Client: How does a binder grip a patch of β-sheet where aromatic rings lie among charged side chains? My target is a DUF1653 domain-containing protein from Alphaproteobacteria, and my binder is a nanobody.

Target sequence: MGIEGRFLDRFHRLPNGYCLGRYQGRRWGVTKKAAKDERRFWLYAEELGGSDFVSLNLYRGSQGRFYLRPCEMAEAKVRRFVLGFHPEPHRIS

Starting nanobody: QLQLVESGGGLVQAGGSMRLSCAASRNPSDYRYGWHRQAPGKQRELVAKIVFDHSDYADSVKGRFTISRDNTKNTVYLQMNSLKVEDTAVYYCAAFDLFEPKYYWGQGTQVTVSS

Predicted structure:
Amino acid sequence: MGIEGRFLDRFHRLPNGYCLGRYQGRRWGVTKKAAKDERRFWLYAEELGGSDFVSLNLYRGSQGRFYLRPCEMAEAKVRRFVLGFHPEPHRIS
Amino acid sequence: QLQLVESGGGLVQAGGSMRLSCAASRNPSDYRYGWHRQAPGKQRELVAKIVFDHSDYADSVKGRFTISRDNTKNTVYLQMNSLKVEDTAVYYCAAFDLFEPKYYWGQGTQVTVSS
Repeated sequence: MGIEGRFLDRFHRLPNGYCLGRYQGRRWGVTKKAAKDERRFWLYAEELGGSDFVSLNLYRGSQGRFYLRPCEMAEAKVRRFVLGFHPEPHRIS
Repeated sequence: QLQLVESGGGLVQAGGSMRLSCAASRNPSDYRYGWHRQAPGKQRELVAKIVFDHSDYADSVKGRFTISRDNTKNTVYLQMNSLKVEDTAVYYCAAFDLFEPKYYWGQGTQVTVSS
């Protein structure tokens, strides 16, 4: 099972900019940005009405390999968030 | 270096209103701004936040507090209505740089709600 591939698929399907959705029964807001050369990505997510958050960078290295860099939190936390976050399609327009 | 300066705090009677201001040295659209508060003996809590044109609130203040921003004045506001004694706290403005993940904090302004 390619968890790395599933992570990358879900990460890159998130829109750049602001996105609402749900994670583990609670509403979350996610902000994602890509550098112009698409070699660096930022993601910041926060629980709506609460204080929990997720912050990470993702780097595209040589030969298409990606490197995940959590911002002062466990890698497992940020991976679980990206794999478990469900965008709400109501924000498409 | 981003600098944040809060103002507008003071003493107010329960049921009253108050507006806090946070003057920022710059106000990029992709910063997330938030108002946090810390009551004596309590942990600091996020009460309101705004990123782009989306705002969100802690349950304890929802419907009573409104965060807004005026990009022409580099200022973020917290309008507080229907104040309760439990809203008494030091209120801090915070900004989070989404591109260079880093928090910036103001010095805080005291809000005291008397019964």

Consultant: It has to cover the rings without leaving nearby charges buried and unpaired. Here the target presents Tyr18, Trp42 and Tyr44 alongside Lys33 and Glu46. Every structure and every effect on binding comes from computation, not experiment. Numbering runs sequentially along each chain, without an antibody scheme.

Client: What does p.Arg32Asn do in the nanobody's CDR1?

Consultant: This mutant scores below the starting design. Arg32 forms a salt bridge with the target's Glu46, and asparagine is shorter and neutral. Losing that pairing is the likely cause, though the mutant cannot be placed reliably on the target.

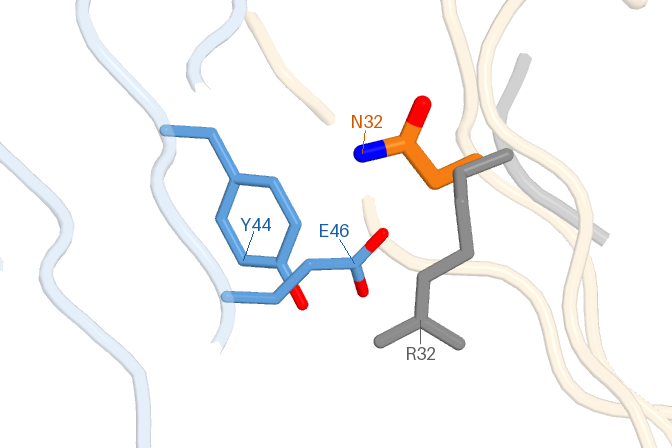
The p.Arg32Asn substitution, with the old side chain in gray, the new in orange, and target Tyr44 and Glu46 in blue. Here and below, any dashes link polar atoms that lie close in one sampled model; a bond that most other predictions lack is treated as absent in the text.

Client: And p.His54Asp, in CDR2?

Consultant: It is predicted to weaken binding. His54 rests against the target's Tyr18 and Leu20. The new arrangement is uncertain, but a small, charged carboxylate probably suits those largely nonpolar neighbours less than a ring does.

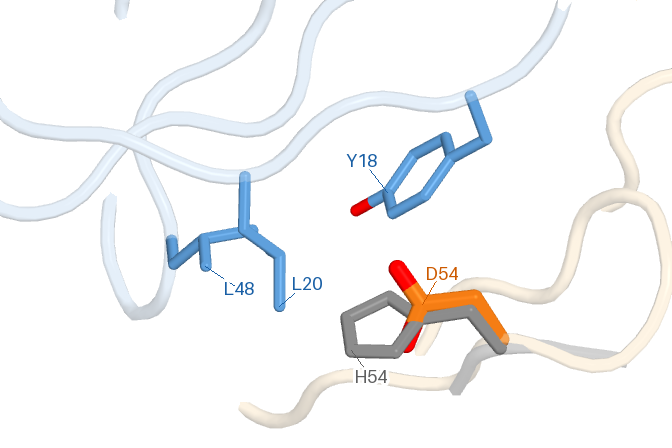
The p.His54Asp mutant laid onto the earlier pose, with target Tyr18, Leu20 and Leu48.

Client: What about p.Phe99Thr, in CDR3?

Consultant: The modelled interface deteriorates. Phe99 lies against the target's Lys33 and Trp42, where a broad ring can meet both lysine's hydrocarbon stem and the indole. Threonine is presumably too small to do so, although its own contacts are unresolved.

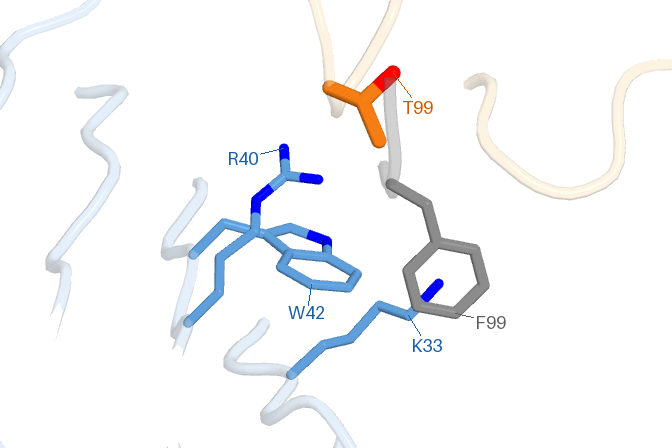
The p.Phe99Thr substitution beside target Lys33, Arg40 and Trp42.

Client: How does p.Asp56Asn/p.Phe96Met fare?

Consultant: It scores below the start. Asp56 in CDR2 only grazes the target's Leu48 and Gly49, while Phe96 in CDR3 sits against Tyr44. Trading that ring for a flexible chain may be the cost, but with two substitutions and no dependable structure, neither can be singled out.

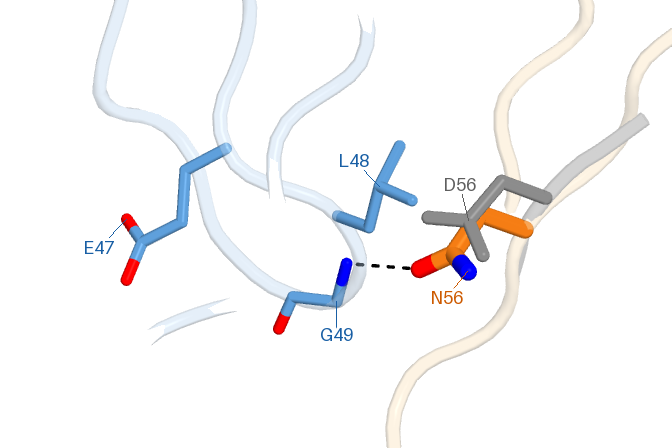
The p.Asp56Asn substitution near target Glu47, Leu48 and Gly49.

Client: And p.Arg32Ser/p.Leu98Tyr?

Consultant: The pair is predicted to weaken binding. Serine cannot keep the salt bridge to target Glu46, and tyrosine adds bulk where Leu98 meets target Thr31 and Tyr44. Either could hurt, and the modelled complex is too uncertain to say which.

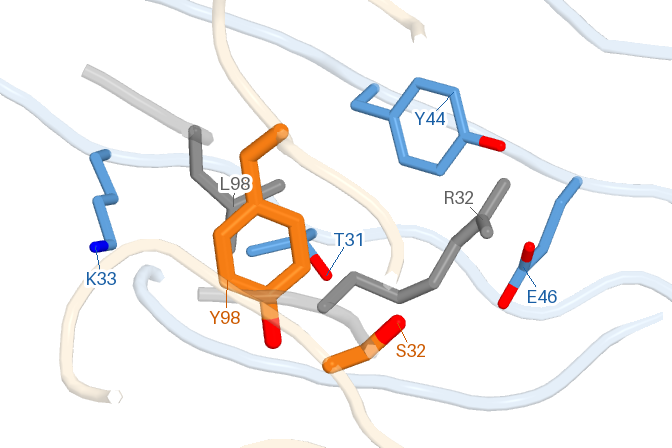
The p.Arg32Ser/p.Leu98Tyr substitutions with target Thr31, Lys33, Tyr44 and Glu46.

Client: What happens with p.Phe99Trp?

Consultant: It scores about level with the start, which remains the running best. Tryptophan keeps the contacts with target Lys33 and Trp42, reaches Thr31 and adds a backbone hydrogen bond to Trp42. Elsewhere, the binder's Glu100 gains a salt bridge with target Arg40, while its Leu98 loses touch with Thr31. The added contacts bring no net predicted benefit.

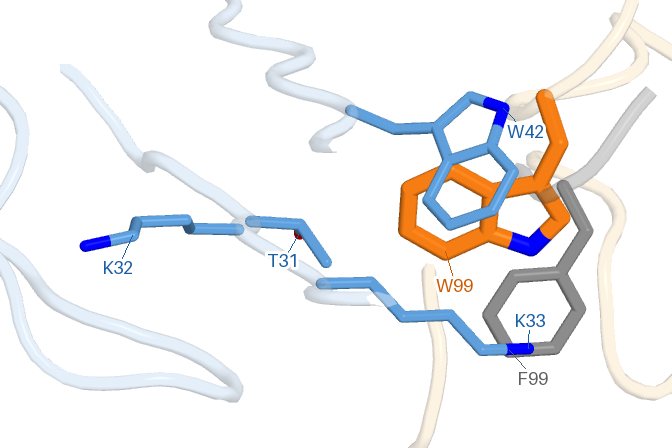
The p.Phe99Trp substitution beside target Thr31, Lys33 and Trp42.

Client: What about p.Leu98Ile/p.Pro101Leu, both in CDR3?

Consultant: The modelled interface improves, and this mutant becomes the running best. Ile98 touches target Thr31 and Tyr44, as leucine does. Pro101 hardly reaches target Ser55, whereas Leu101 settles against both Ser55 and Tyr44. Fuller nonpolar cover around Tyr44 is a plausible explanation, though isoleucine's branching or the removal of proline's backbone constraint could also matter. The credit belongs to the pair, and both are carried forward.

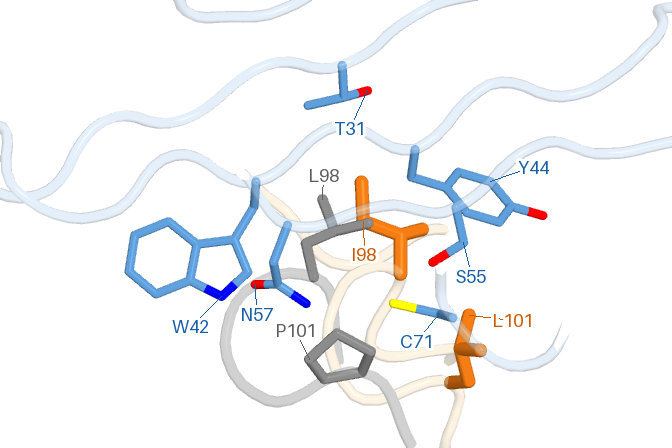
The p.Leu98Ile/p.Pro101Leu substitutions with target Thr31, Trp42, Tyr44 and Ser55.

Client: On that background, what does p.Lys49Gln/p.Phe99Trp do?

Consultant: It scores far below the running best. There, Lys49 in CDR2 leans on target Glu46 and forms a salt bridge with it, and Phe99 touches Thr31, Lys33, Trp42 and Tyr44. The mutant has no trustworthy placement. Tryptophan's earlier neutrality points suspicion at the lost charge, but the larger ring may fit differently in the altered CDR3.

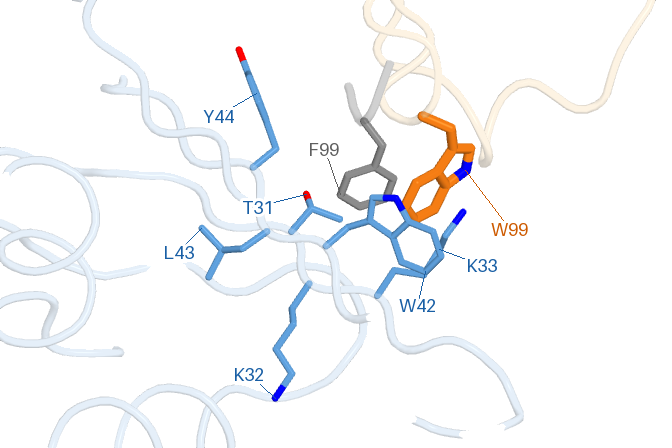
The p.Phe99Trp substitution laid onto the earlier pose, with target Thr31, Lys33, Trp42 and Tyr44.

Client: And p.Lys49His/p.Phe52Leu?

Consultant: This is predicted to weaken binding greatly. Histidine is shorter than lysine and mostly uncharged, so probably a poor partner for target Glu46. Leucine also removes the ring that Phe52 sets against target Tyr18. The new contacts are unclear, and both losses could contribute.

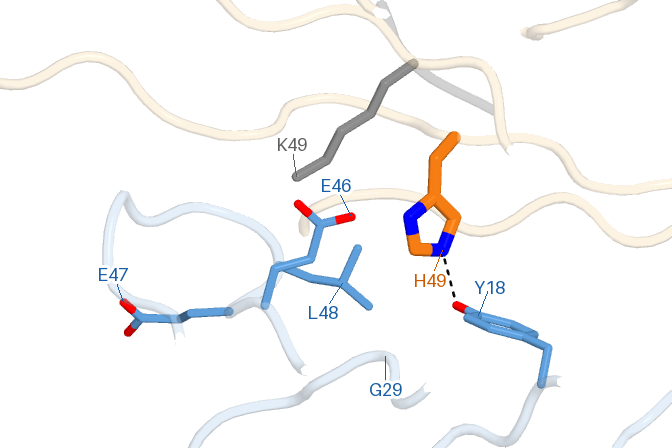
The p.Lys49His substitution near target Tyr18, Glu46 and Leu48.

Client: How about p.Phe99Tyr alone?

Consultant: The modelled interface deteriorates sharply, and no convincing bound arrangement emerges. The only addition is a hydroxyl, on a ring that lies among target Thr31, Lys33, Trp42 and Tyr44. It may lack room or a hydrogen-bond partner there, but that is an inference.

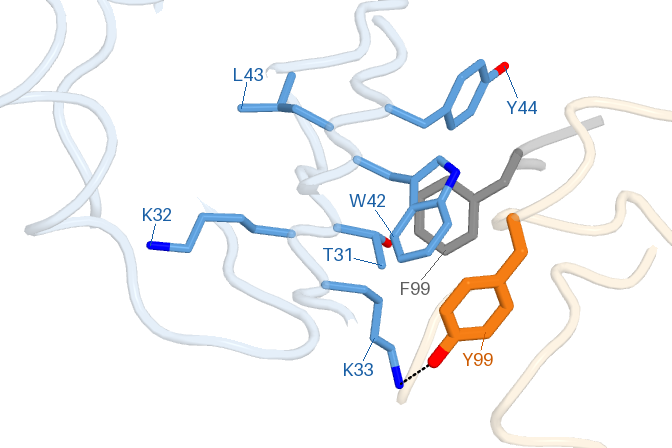
The p.Phe99Tyr substitution among target Thr31, Lys33, Trp42 and Tyr44.

Client: What comes of p.Val51Phe/p.Asp56Trp, in CDR2?

Consultant: It scores below the running best. Phe51 meets target Tyr18 as valine does, finding no new partner. In the running best, Asp56 touches target Leu48 and hydrogen-bonds to the backbone of Gly49, whereas Trp56 merely brushes Gly49. Losing that hold on the target's loop may matter, though the two effects are not separated.

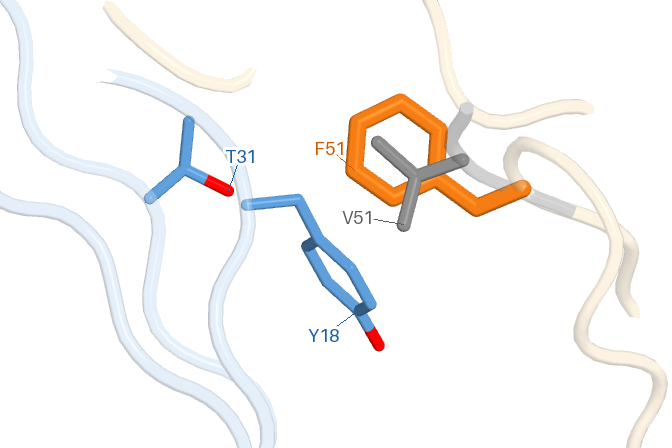
The p.Val51Phe substitution beside target Tyr18 and Thr31.

Client: And p.Phe96Gln?

Consultant: Binding is predicted to weaken markedly. Phe96 offers target Tyr44 a rigid, nonpolar face, which a flexible, polar amide probably cannot replace. The mutant's geometry is uncertain, but this time the effect traces to position 96 alone.

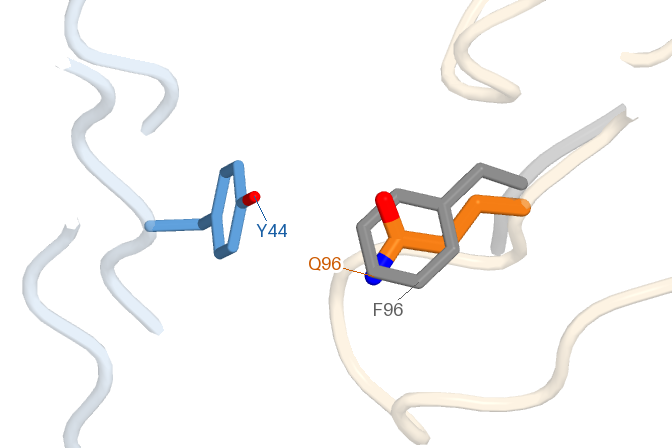
The p.Phe96Gln substitution beside target Tyr44.

Client: What does p.Lys49Thr/p.Phe52Trp give?

Consultant: A mutant that scores far below the running best and cannot be positioned with confidence. Threonine has no charge to pair with target Glu46, and tryptophan puts a larger ring by Tyr18. Losing Lys49 again accompanies a large drop, though again alongside another substitution.

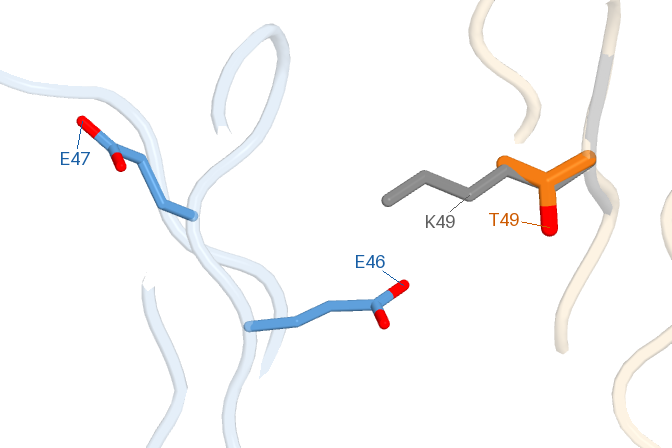
The p.Lys49Thr substitution laid onto the earlier pose, with target Glu46 and Glu47.

Client: And p.Phe96Ile/p.Phe99Tyr?

Consultant: The modelled interface deteriorates. Ile96 scarcely reaches target Tyr44, which Phe96 lies against. Tyr99 keeps Lys33 and Trp42 and makes a backbone hydrogen bond to Trp42, but gives up Thr31 and Tyr44. Thinner packing around Tyr44 may be responsible. The contacts do not explain why the drop is smaller than with p.Phe99Tyr alone.

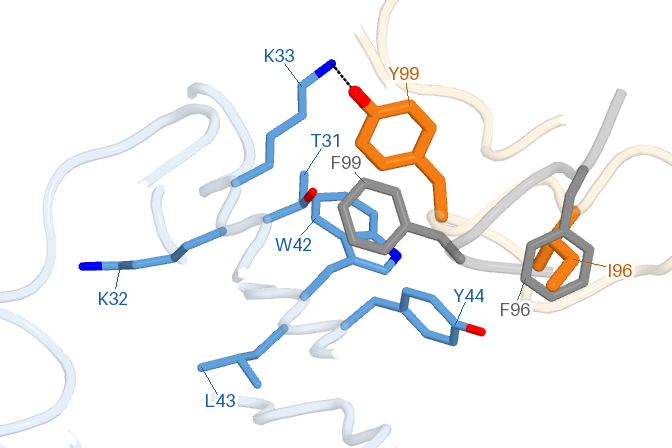
The p.Phe96Ile/p.Phe99Tyr substitutions with target Thr31, Lys33, Trp42 and Tyr44.

Client: What about p.Phe96Trp/p.Leu101Phe?

Consultant: It is predicted to weaken binding substantially. Phe96 and Leu101 both press on target Tyr44, and Leu101 also meets Ser55. Enlarging both may crowd that shared space, although there is no reliable structure to show a clash.

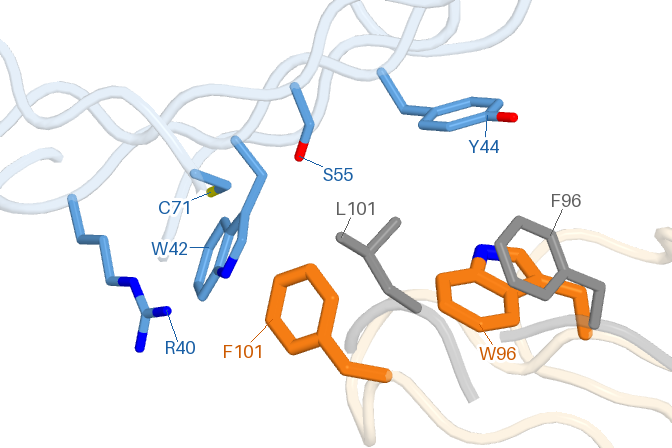
The p.Phe96Trp/p.Leu101Phe mutant laid onto the earlier pose, with target Trp42, Tyr44 and Ser55.

Client: And p.Phe52Tyr?

Consultant: It scores far above the running best and takes its place. Tyr52 lies against target Tyr18 as phenylalanine does, while the binder's Arg32 gains packing against Glu46. The hydroxyl may suit a partly exposed position or subtly shift how the binder sits. No hydrogen bond is seen for it, so the contacts do not fully explain so large a gain.

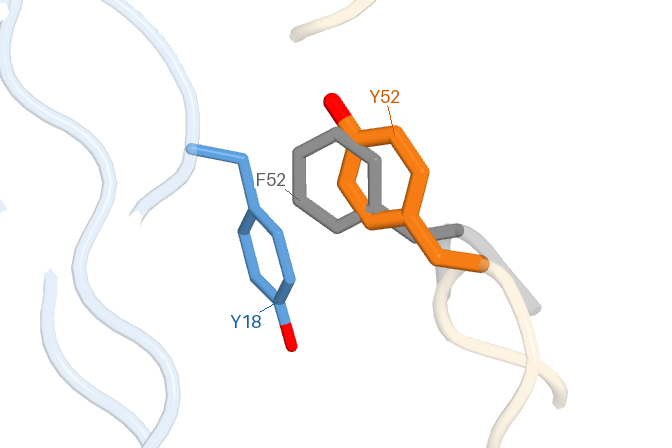
The p.Phe52Tyr substitution beside target Tyr18, with the old binder laid onto the new pose.

Client: Which design is best overall?

Consultant: The one carrying p.Phe52Tyr/p.Leu98Ile/p.Pro101Leu. It scores far above the start, and its interface is predicted with moderate confidence.

Final nanobody: QLQLVESGGGLVQAGGSMRLSCAASRNPSDYRYGWHRQAPGKQRELVAKIVYDHSDYADSVKGRFTISRDNTKNTVYLQMNSLKVEDTAVYYCAAFDIFELKYYWGQGTQVTVSS

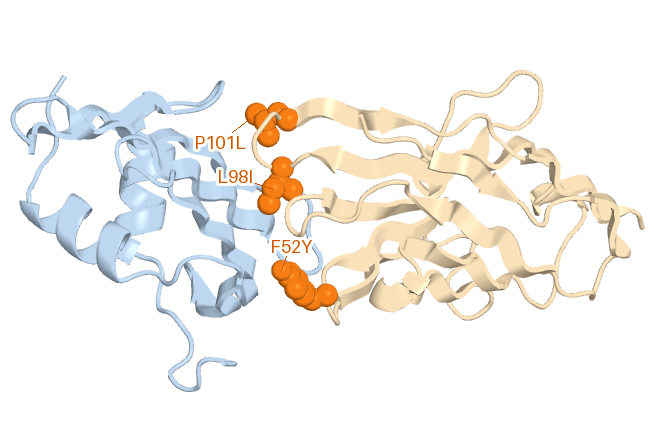
The final complex, with the target pale blue, the binder pale orange and the side chains that differ from the start as orange spheres.

Client: So what does this target want from a binder?

Consultant: The predictions favor a closely fitted nonpolar CDR3. Phe96, Ile98, Phe99 and Leu101 all meet target Tyr44, and Phe99 also spans Thr31, Lys33, Trp42 and Leu43. Phenylalanine is unbeaten at 96 and 99, with branched aliphatic side chains favored together at 98 and 101. In CDR2, Val51 and Tyr52 cover target Tyr18, and His54 ends up against Leu48, hydrogen-bonded to the backbone of Gly49.

They also favor complementary charges, with the binder's Asp30 facing Lys33 and its Arg32 facing Glu46 while hydrogen-bonding to Thr31. Lys49 seems worth keeping, though it is never changed alone and its salt bridge is not among the final contacts.

The predictions argue against removing those positive charges, putting aspartate at 54, placing smaller polar side chains at 96 or 99, or enlarging 96 and 101 together. They also favor judging each ring by its surroundings, since the same added hydroxyl is predicted to strengthen binding greatly at 52 and weaken it greatly at 99.